Scientist: A helical aspartate stands out in this acidic, histidine-rich site, with all the heavy-chain CDRs of our starting antibody Fv converging on it. The target is bacterial 6-carboxy-5,6,7,8-tetrahydropterin synthase.

Target sequence: MSLSTTSEIRVTRVVDFCAAHRYHSDALSEEENARLFGKCHRPHGHGHNYRLEVTVGGPVDPITGMVINLADLDRILREQVIDQLDHSFLNHDIDHFAAVVPTTENIVLWLVDMLEPVLGAIGVSLRHLRLHESDTLFAEVEL

Starting Fv: VH: EVQLVESGGGLVQPGGSLRLSCAASGYNIKHYAINWVRQAPGKGLEWMGWIIAAGGYAIYADSVKGRFTFSLDTSKSTAYLQMNSLRAEDTAVYYCARINKKKKRSYWGQGTLVTVSS VL: DIQMTQSPSSLSASVGDRVTITCKASQNIGFLLAWYQQKPGKAPKALIYSFNSLESGVPYRFSGSGSGTDFTLTISSLQPEDFATYYCQQSFDKTSTFGQGTKVEIK

Here is the predicted structure of the unmutated complex.
């Protein structure tokens, strides 16, 4: 990458939410689900305090001095992430996760799909997501 | 703005088949389930089931299992309801809807009438 | 499927009356209950989600209460535009079943 030719600056916003989930796949027998997912397969689910780091990139606007208006970014994250995921049971509350196992990895992939077009529509690119399931476990994607 | 528009309703004979369409706009149908709900004349709402894009995963109400099939064409932003072996009691207005399970707003089509009669 | 039973099936009321409609689930559904209003020839309109939270633009005369298996929709002072049929809907499991409806008619 040549920063001298594009003048891209990255801005990261961090948001927190809590959610519960269960690891289960209809493609597996009950014995296979129990063996593969262990404690994560328990029928009543379990929860985490997630921390999401969202990095966007773009040029600094010469009039405003901003890559993105932080009020717009905060609104997008509230609408697309917090309002959907916070205080949810992912397997039941998020239609996608009725069929897809709601692992940290799959949640990151779902977030990319939700955020990328909305951010692109206002002139910035989603560059990186990191989702912490705990202080010691995260999944991330570079874009 | 989110819009759902049903089409394909009409008169069909008992034992016949009919395919309904639900054209969605203003959002990406990959992200939300499409529900099918019907309402017989003078009766209440009957939830029929829903489908999501992930693997074509679908849940059917007991009353329609085996005779009705949901499908999606995400490239056309359209959901389909295939109805087979139609009976007089299937006469109803058929709605497609994005039904809110949390704070997200629910959206409904205008409905399309299916009449099953000799 | 979870069965949702509404009471009454119909009622007659005057403008200004307090109206109460109940909905009973065949099993515990927690708080995952919505209320809809439907006028003849129209698609249903969502009023309340998560048993007691009003949709944007819905007048404060509408309220919801209850939990578990027993839920109530209340209209504190009935207005002319409130004559309609009302439905409850559960979203607890992968299904989204409706009650049979309650018709509110002018007395």
């Amino acid at each position: 990458m040549s920063l001298s030719t594009t003048s891209e600056i990255r801005v990261t916003r961090v948001v927190d939410f809590c959610a519960a989930h269960r690891y289960h796949s209809d493609a597996l027998s009950e014995e296979e689900n129990a063996r593969l997912f262990g404690k994560c397969h328990r029928p009543h689910g379990h929860g985490h305090n997630y921390r999401l780091e969202v990095t966007v990139g773009g040029p600094v606007d010469p009039i405003t001095g901003m890559v993105i208006n932080l009020a717009d970014l905060d609104r997008i994250l509230r609408e697309q992430v917090i309002d959907q995921l916070d205080h949810s049971f992912l397997n039941h509350d998020i239609d996608h996760f009725a069929a897809v196992v709601p692992t940290t990895e799959n949640i990151v992939l779902w977030l990319v799909d939700m955020l990328e077009p909305v951010l692109g529509a206002i002139g910035v690119s989603l560059r990186h997501l990191r989702l912490h399931e705990s202080d010691t476990l995260f999944a991330e994607v570079e874009l | 703005e989110v819009q759902l528009v049903e089409s394909g309703g009409g008169l069909v004979q008992p034992g016949g088949s009919l395919r309904l369409s639900c054209a969605a706009s203003g959002y990406n149908i990959k992200h939300y389930a499409i529900n099918w709900v019907r309402q017989a004349p003078g009766k209440g709402l009957e939830w029929m089931g829903w489908i999501i894009a992930a693997g074509g995963y679908a849940i059917y109400a007991d009353s329609v299992k085996g005779r009705f099939t949901f499908s999606l064409d995400t490239s056309k932003s359209t959901a389909y309801l295939q109805m087979n072996s139609l009976r007089a009691e299937d006469t109803a207005v058929y709605y497609c809807a994005r039904i809110n399970k949390k704070k997200k707003r629910s959206y409904w089509g205008q409905g399309t009438l299916v009449t099953v009669s000799s | 499927d979870i069965q949702m039973t509404q009471s009454p099936s119909s009622l007659s009321a005057s403008v200004g009356d307090r109206v109460t409609i109940t909905c009973k689930a065949s099993q515990n559904i927690g708080f995952l209950l919505a209320w809809y209003q439907q006028k003849p020839g129209k698609a249903p309109k969502a009023l309340i989600y998560s048993f007691n939270s009003l949709e944007s633009g819905v007048p404060y005369r509408f309220s919801g209460s209850g939990s578990g298996t027993d839920f109530t929709l209340t209209i504190s002072s009935l207005q002319p535009e409130d004559f309609a049929t009302y439905y409850c809907q559960q979203s607890f499991d992968k299904t989204s079943t409706f009650g049979q409806g309650t018709k509110v008619e002018i007395k």

Colleague: That aspartate is D95, numbering sequentially along each chain. I'll label antibody residues heavy or light, so the rest are the target's. Every structure and binding effect here comes from computation, not measurement.

Scientist: What does the first trial, heavy Y57R, do?

Colleague: Predicted affinity falls. The CDR-H2 tyrosine rests against A98 and A99, whereas arginine keeps only A99. A long, charged side chain may be a poor partner for these small nonpolar residues. The starting design remains the template, meaning the best so far, on which each trial builds.

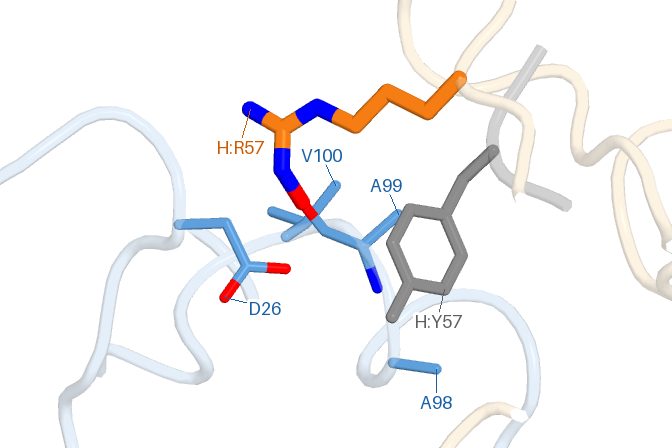
Heavy Y57R near target A98 and A99, with the old side chain gray, the new one orange and target residues blue. Dashes in these pictures mark polar contacts in a single prediction; the text follows the consensus of the predictions, so the two can differ.

Scientist: And heavy A54W, in the same loop?

Colleague: It ranks lower, so alanine stays. Alanine only grazes H96, A99 and V100, while tryptophan lies against H96 and V100. Since the added contact brings no benefit, I infer that so large a ring is awkward to accommodate.

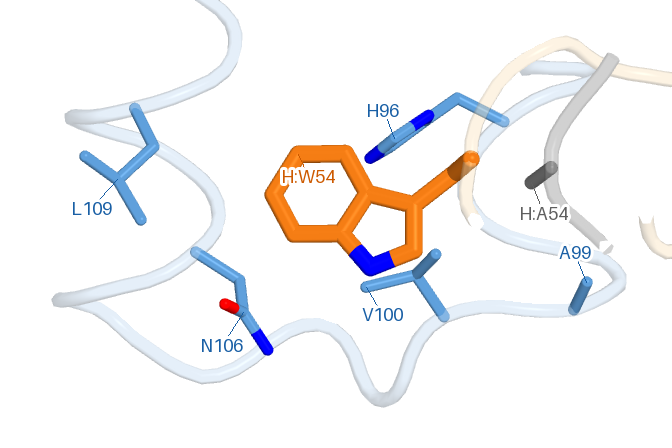
Heavy A54W with target H96, A99 and V100.

Scientist: What about light F92Y in CDR-L3?

Colleague: Predicted affinity is essentially unchanged, and the template keeps phenylalanine. Either ring just brushes the target's H92, and the added hydroxyl finds no steady partner.

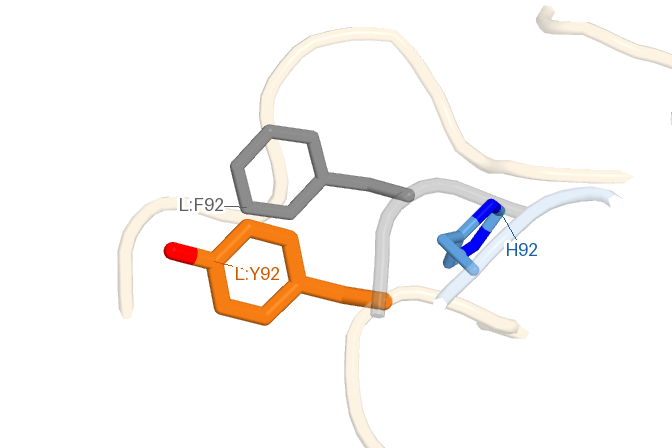
Light F92Y beside target H92.

Scientist: How does nearby light K94T fare?

Colleague: The modelled interaction gets weaker, so it is dropped. Lysine skims D26 and A98, while threonine makes no lasting contact, and heavy K102 also comes away from D93. Positive charge may be useful near this acidic surface even without a salt bridge.

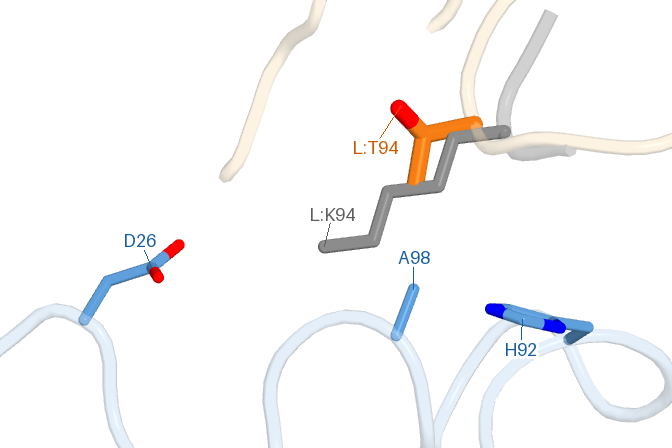
Light K94T with target D26, H92 and A98.

Scientist: What comes of heavy A33N/K101R?

Colleague: The pair is expected to hurt and isn't kept. In CDR-H1, asparagine preserves alanine's packing and backbone hydrogen bond with D95 and adds a hydrogen bond to it. In CDR-H3, arginine retains lysine's bond to the H92 backbone and gains further bonding and packing there, but gives up the D95 salt bridge. That may be a poor trade, though this trial can't separate the mutations.

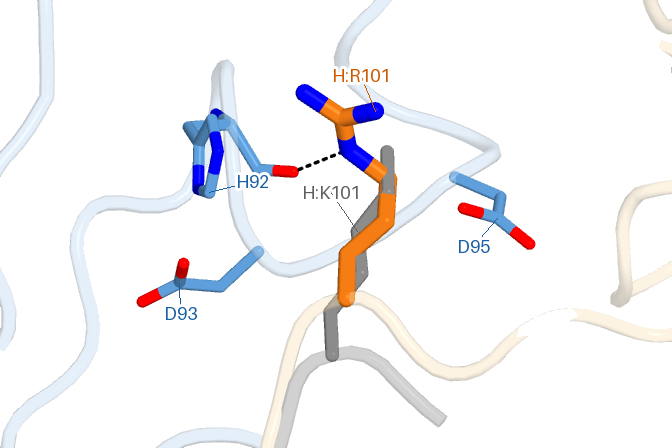
Heavy K101R with target H92, D93 and D95.

Scientist: And heavy Y32S, in CDR-H1?

Colleague: Predicted affinity is lower, so tyrosine stays. It lightly touches Q84, D95 and M114, and serine just reaches D95. Such faint contacts explain little; perhaps the ring supports the loop's shape.

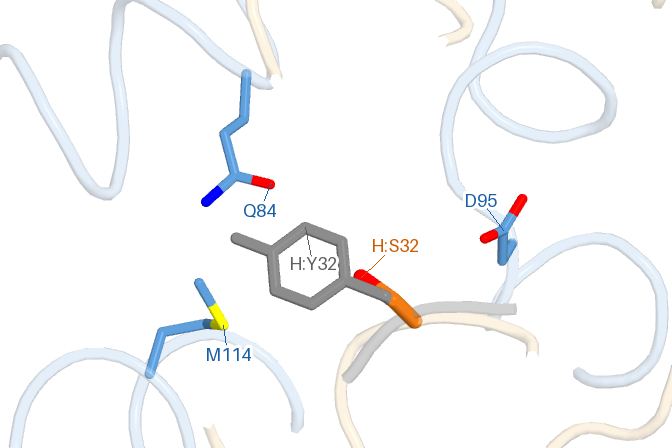
Heavy Y32S with target Q84, D95 and M114.

Scientist: Back in CDR-H2, what does heavy I52N/A54Y do?

Colleague: It ranks lower and is set aside. Isoleucine's packing against D95 and H96 gives way to a hydrogen bond from asparagine to the D95 backbone. Tyrosine settles onto H96 and V100, as tryptophan did. Lost nonpolar packing, excess bulk or both could be responsible.

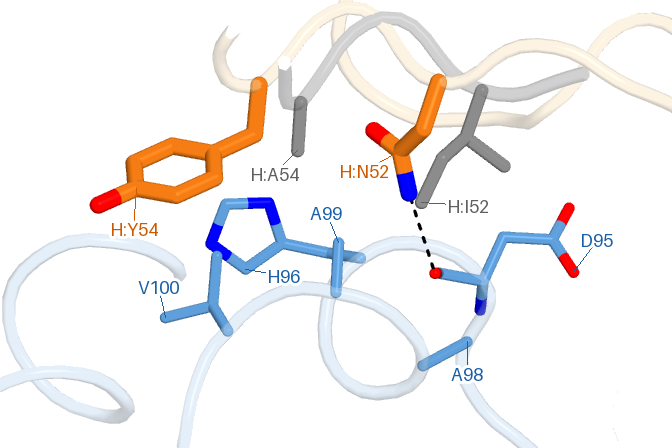
Heavy I52N/A54Y with target D95, H96 and V100.

Scientist: What happens with heavy K104Q/light L32Y?

Colleague: Predicted affinity rises, and this becomes the template. In CDR-H3, lysine's contact with Q84 is replaced by a hydrogen bond from glutamine to the E79 backbone. In CDR-L1, leucine has no stable contact, but tyrosine lies against H92 and D93 and hydrogen-bonds to D93. A ring tipped with a hydroxyl plausibly suits a histidine beside an aspartate, although the credit belongs to the pair.

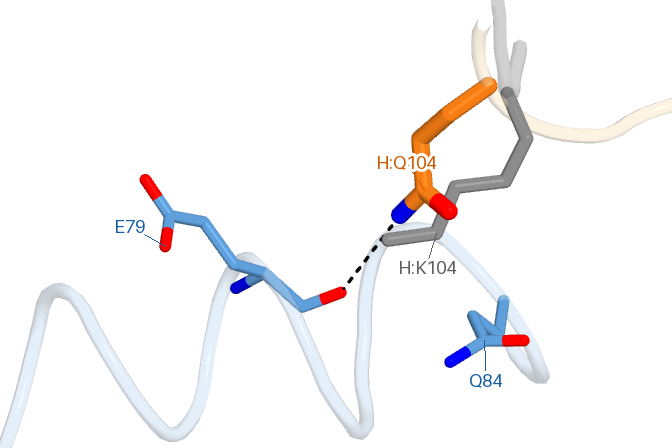
Heavy K104Q with target E79 and Q84.

Scientist: On that template, how does heavy Y57R/I99E do?

Colleague: The modelled interaction gets weaker, so neither is adopted. Arginine keeps tyrosine's A99 contact, forms a salt bridge with D26 and bonds to the A98 backbone. Heavy H31 gains bonds to H96 but leaves M114, heavy W50 leaves A98, and light S91 loses its backbone bond to H92. Heavy position 99, in CDR-H3, has no steady contact either way. Glutamate there might disturb the loop or be repelled by the acidic site, but its effect isn't isolated.

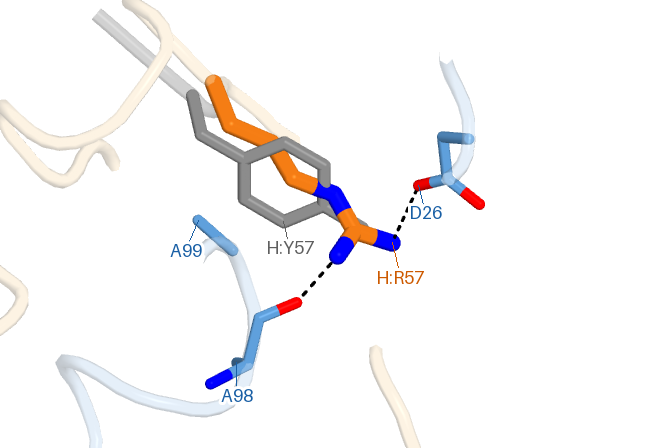
Heavy Y57R with target D26, A98 and A99.

Scientist: What about heavy A33K?

Colleague: It is expected to help, and joins the template. Lysine makes the same backbone bond and packing with D95 as alanine, so the contact changes lie elsewhere. Heavy H31 now nestles against H96 and hydrogen-bonds to it, including backbone to backbone. Meanwhile heavy I52 leaves H96, heavy K101 loses its D95 salt bridge, and light S91 loses its bond to H92. Added positive charge and a reseated CDR-H1 may outweigh those losses.

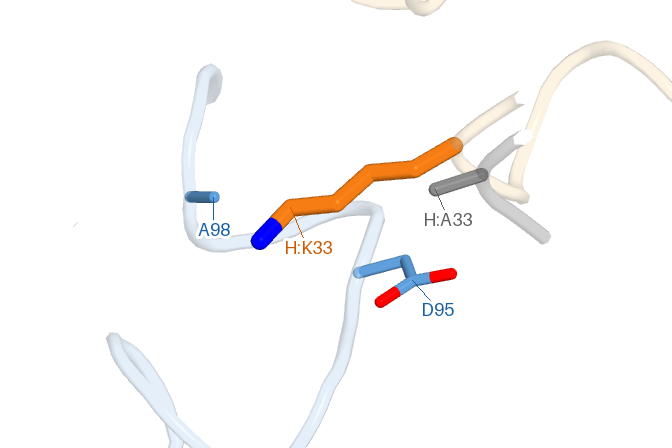
Heavy A33K with target D95 and A98.

Scientist: And heavy K101R, now by itself?

Colleague: It ranks about level, so lysine stays. A hydrogen bond to the H92 backbone is exchanged for packing against H92. This template has no salt bridge there to lose, which may be why the result differs from the earlier pair's.

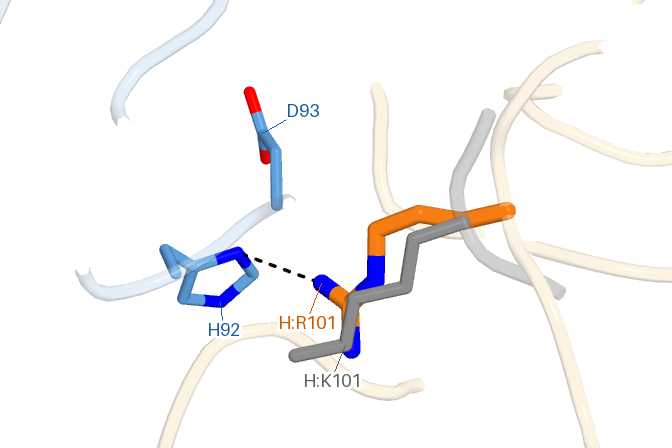
Heavy K101R with target H92 and D93.

Scientist: What does heavy Y32D/light Y32Q do?

Colleague: Predicted affinity falls sharply, and both tyrosines stay. On the heavy chain, a ring that grazes D95 and M114 becomes a negative charge close to D95. On the light chain, glutamine loses tyrosine's H92 packing and D93 hydrogen bond. Heavy I52 regains H96, but heavy K102 loses a bond to S88 and heavy Q104 its packing against Q84. Repulsion and the lost light-chain contacts probably both contribute, in unknown shares.

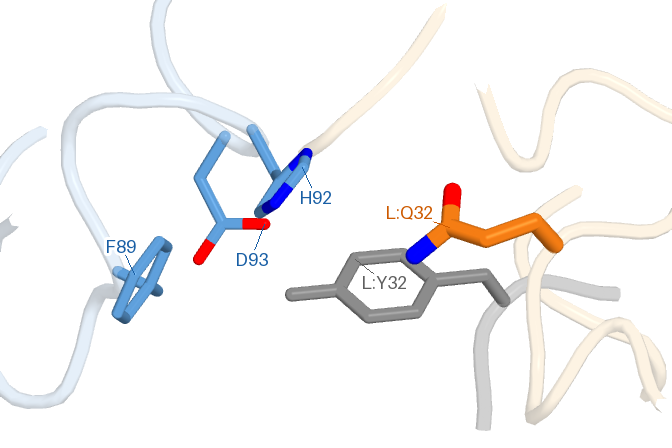
Light Y32Q with target F89, H92 and D93.

Scientist: How does heavy Y57A fare?

Colleague: Predicted affinity is higher, making this the new template. Tyrosine at this stage hydrogen-bonds to D26 and leans on D26 and A99, while alanine hardly reaches A99. Light S91 recovers its backbone bond to H92, though heavy K30 loses its D113 salt bridge and light K94 its bond to the A98 backbone. The contacts don't readily explain the gain. A small residue may let the Fv settle better, which would also fit arginine's poor showing here.

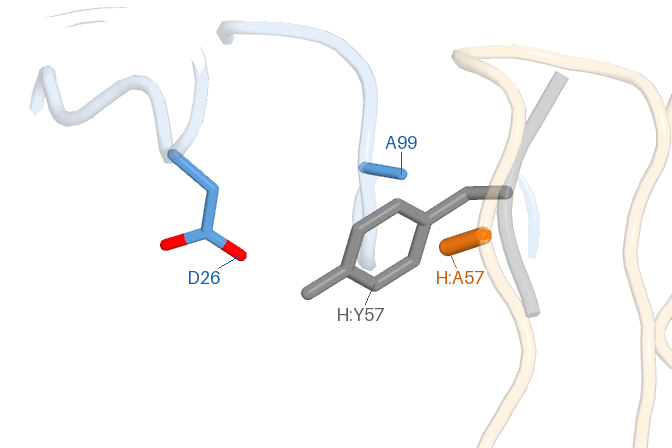
Heavy Y57A with target D26 and A99.

Scientist: And next door, heavy G56R?

Colleague: The modelled interaction holds steady, and glycine is retained. Glycine is at the fringe of A99, and arginine finds no lasting partner, so it probably points into solvent.

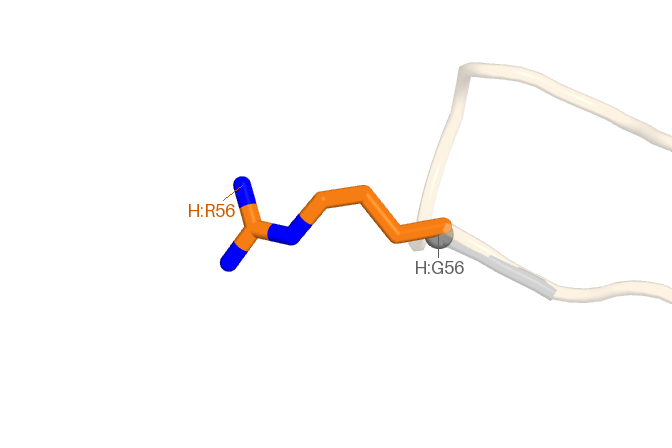
Heavy G56R, with no target residue near enough to draw.

Scientist: What about heavy K101H/K103R in CDR-H3?

Colleague: Predicted affinity hardly moves, so the template stands. Histidine gives up lysine's bond and packing with H92, only skimming H92, D93 and D95. Arginine still lies against D83 but lacks lysine's salt bridge to it and backbone bond to Q84. Heavy K102 also loses its S88 bond. The contacts don't explain why these losses are tolerated.

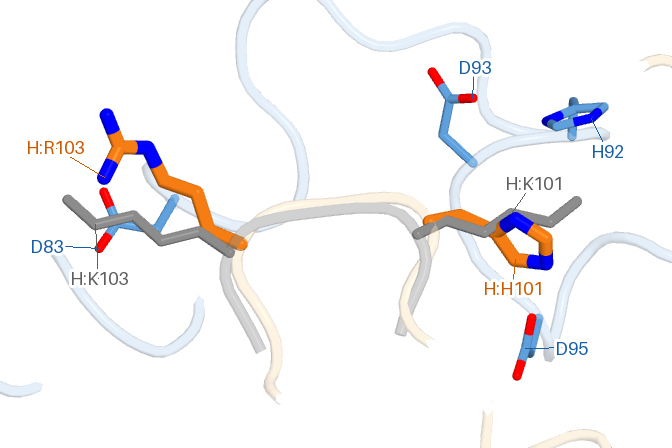
Heavy K101H/K103R with target D83, H92, D93 and D95.

Scientist: Which design is best overall?

Colleague: The one carrying heavy A33K/Y57A/K104Q and light L32Y. It ranks far higher than the start, and its interface is predicted with confidence.

Final Fv: VH: EVQLVESGGGLVQPGGSLRLSCAASGYNIKHYKINWVRQAPGKGLEWMGWIIAAGGAAIYADSVKGRFTFSLDTSKSTAYLQMNSLRAEDTAVYYCARINKKKQRSYWGQGTLVTVSS VL: DIQMTQSPSSLSASVGDRVTITCKASQNIGFYLAWYQQKPGKAPKALIYSFNSLESGVPYRFSGSGSGTDFTLTISSLQPEDFATYYCQQSFDKTSTFGQGTKVEIK

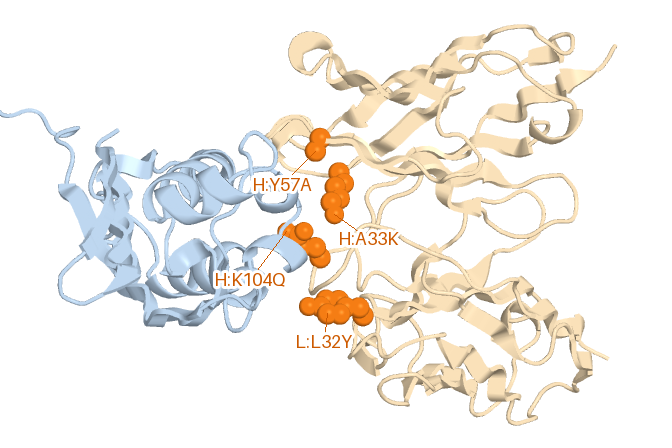
The final complex, with the target pale blue, the binder pale orange and side chains that differ from the start as orange spheres.

Scientist: So what does this target want from a binder?

Colleague: The predictions favor a positively charged, hydrogen-bonding surface around the stretch from H92 to H96. Heavy H31 bonds to H96 and D113 and rests against W110 and M114. Heavy K33 and nonpolar heavy I52 hold D95, while small heavy A54 meets H96. Light Y32 offers a ring and hydroxyl to H92 and D93, and the backbones of light S91 and light F92 also bond to H92. In CDR-H3, heavy K101 reaches H92, heavy K102 meets D86 and S88, heavy K103 pairs with D83, and neutral heavy Q104 bonds to Q84. Heavy positions 101 and 103 tolerate some substitution.

They also favor alanine at heavy 57 and keeping heavy Y32 and light K94. They argue against large rings at heavy 54, arginine at heavy 57 and, on the evidence of paired mutations only, acidic residues at heavy 32 or heavy 99. Positive charge seems to help only where it fits, and extra contacts alone don't guarantee higher predicted affinity.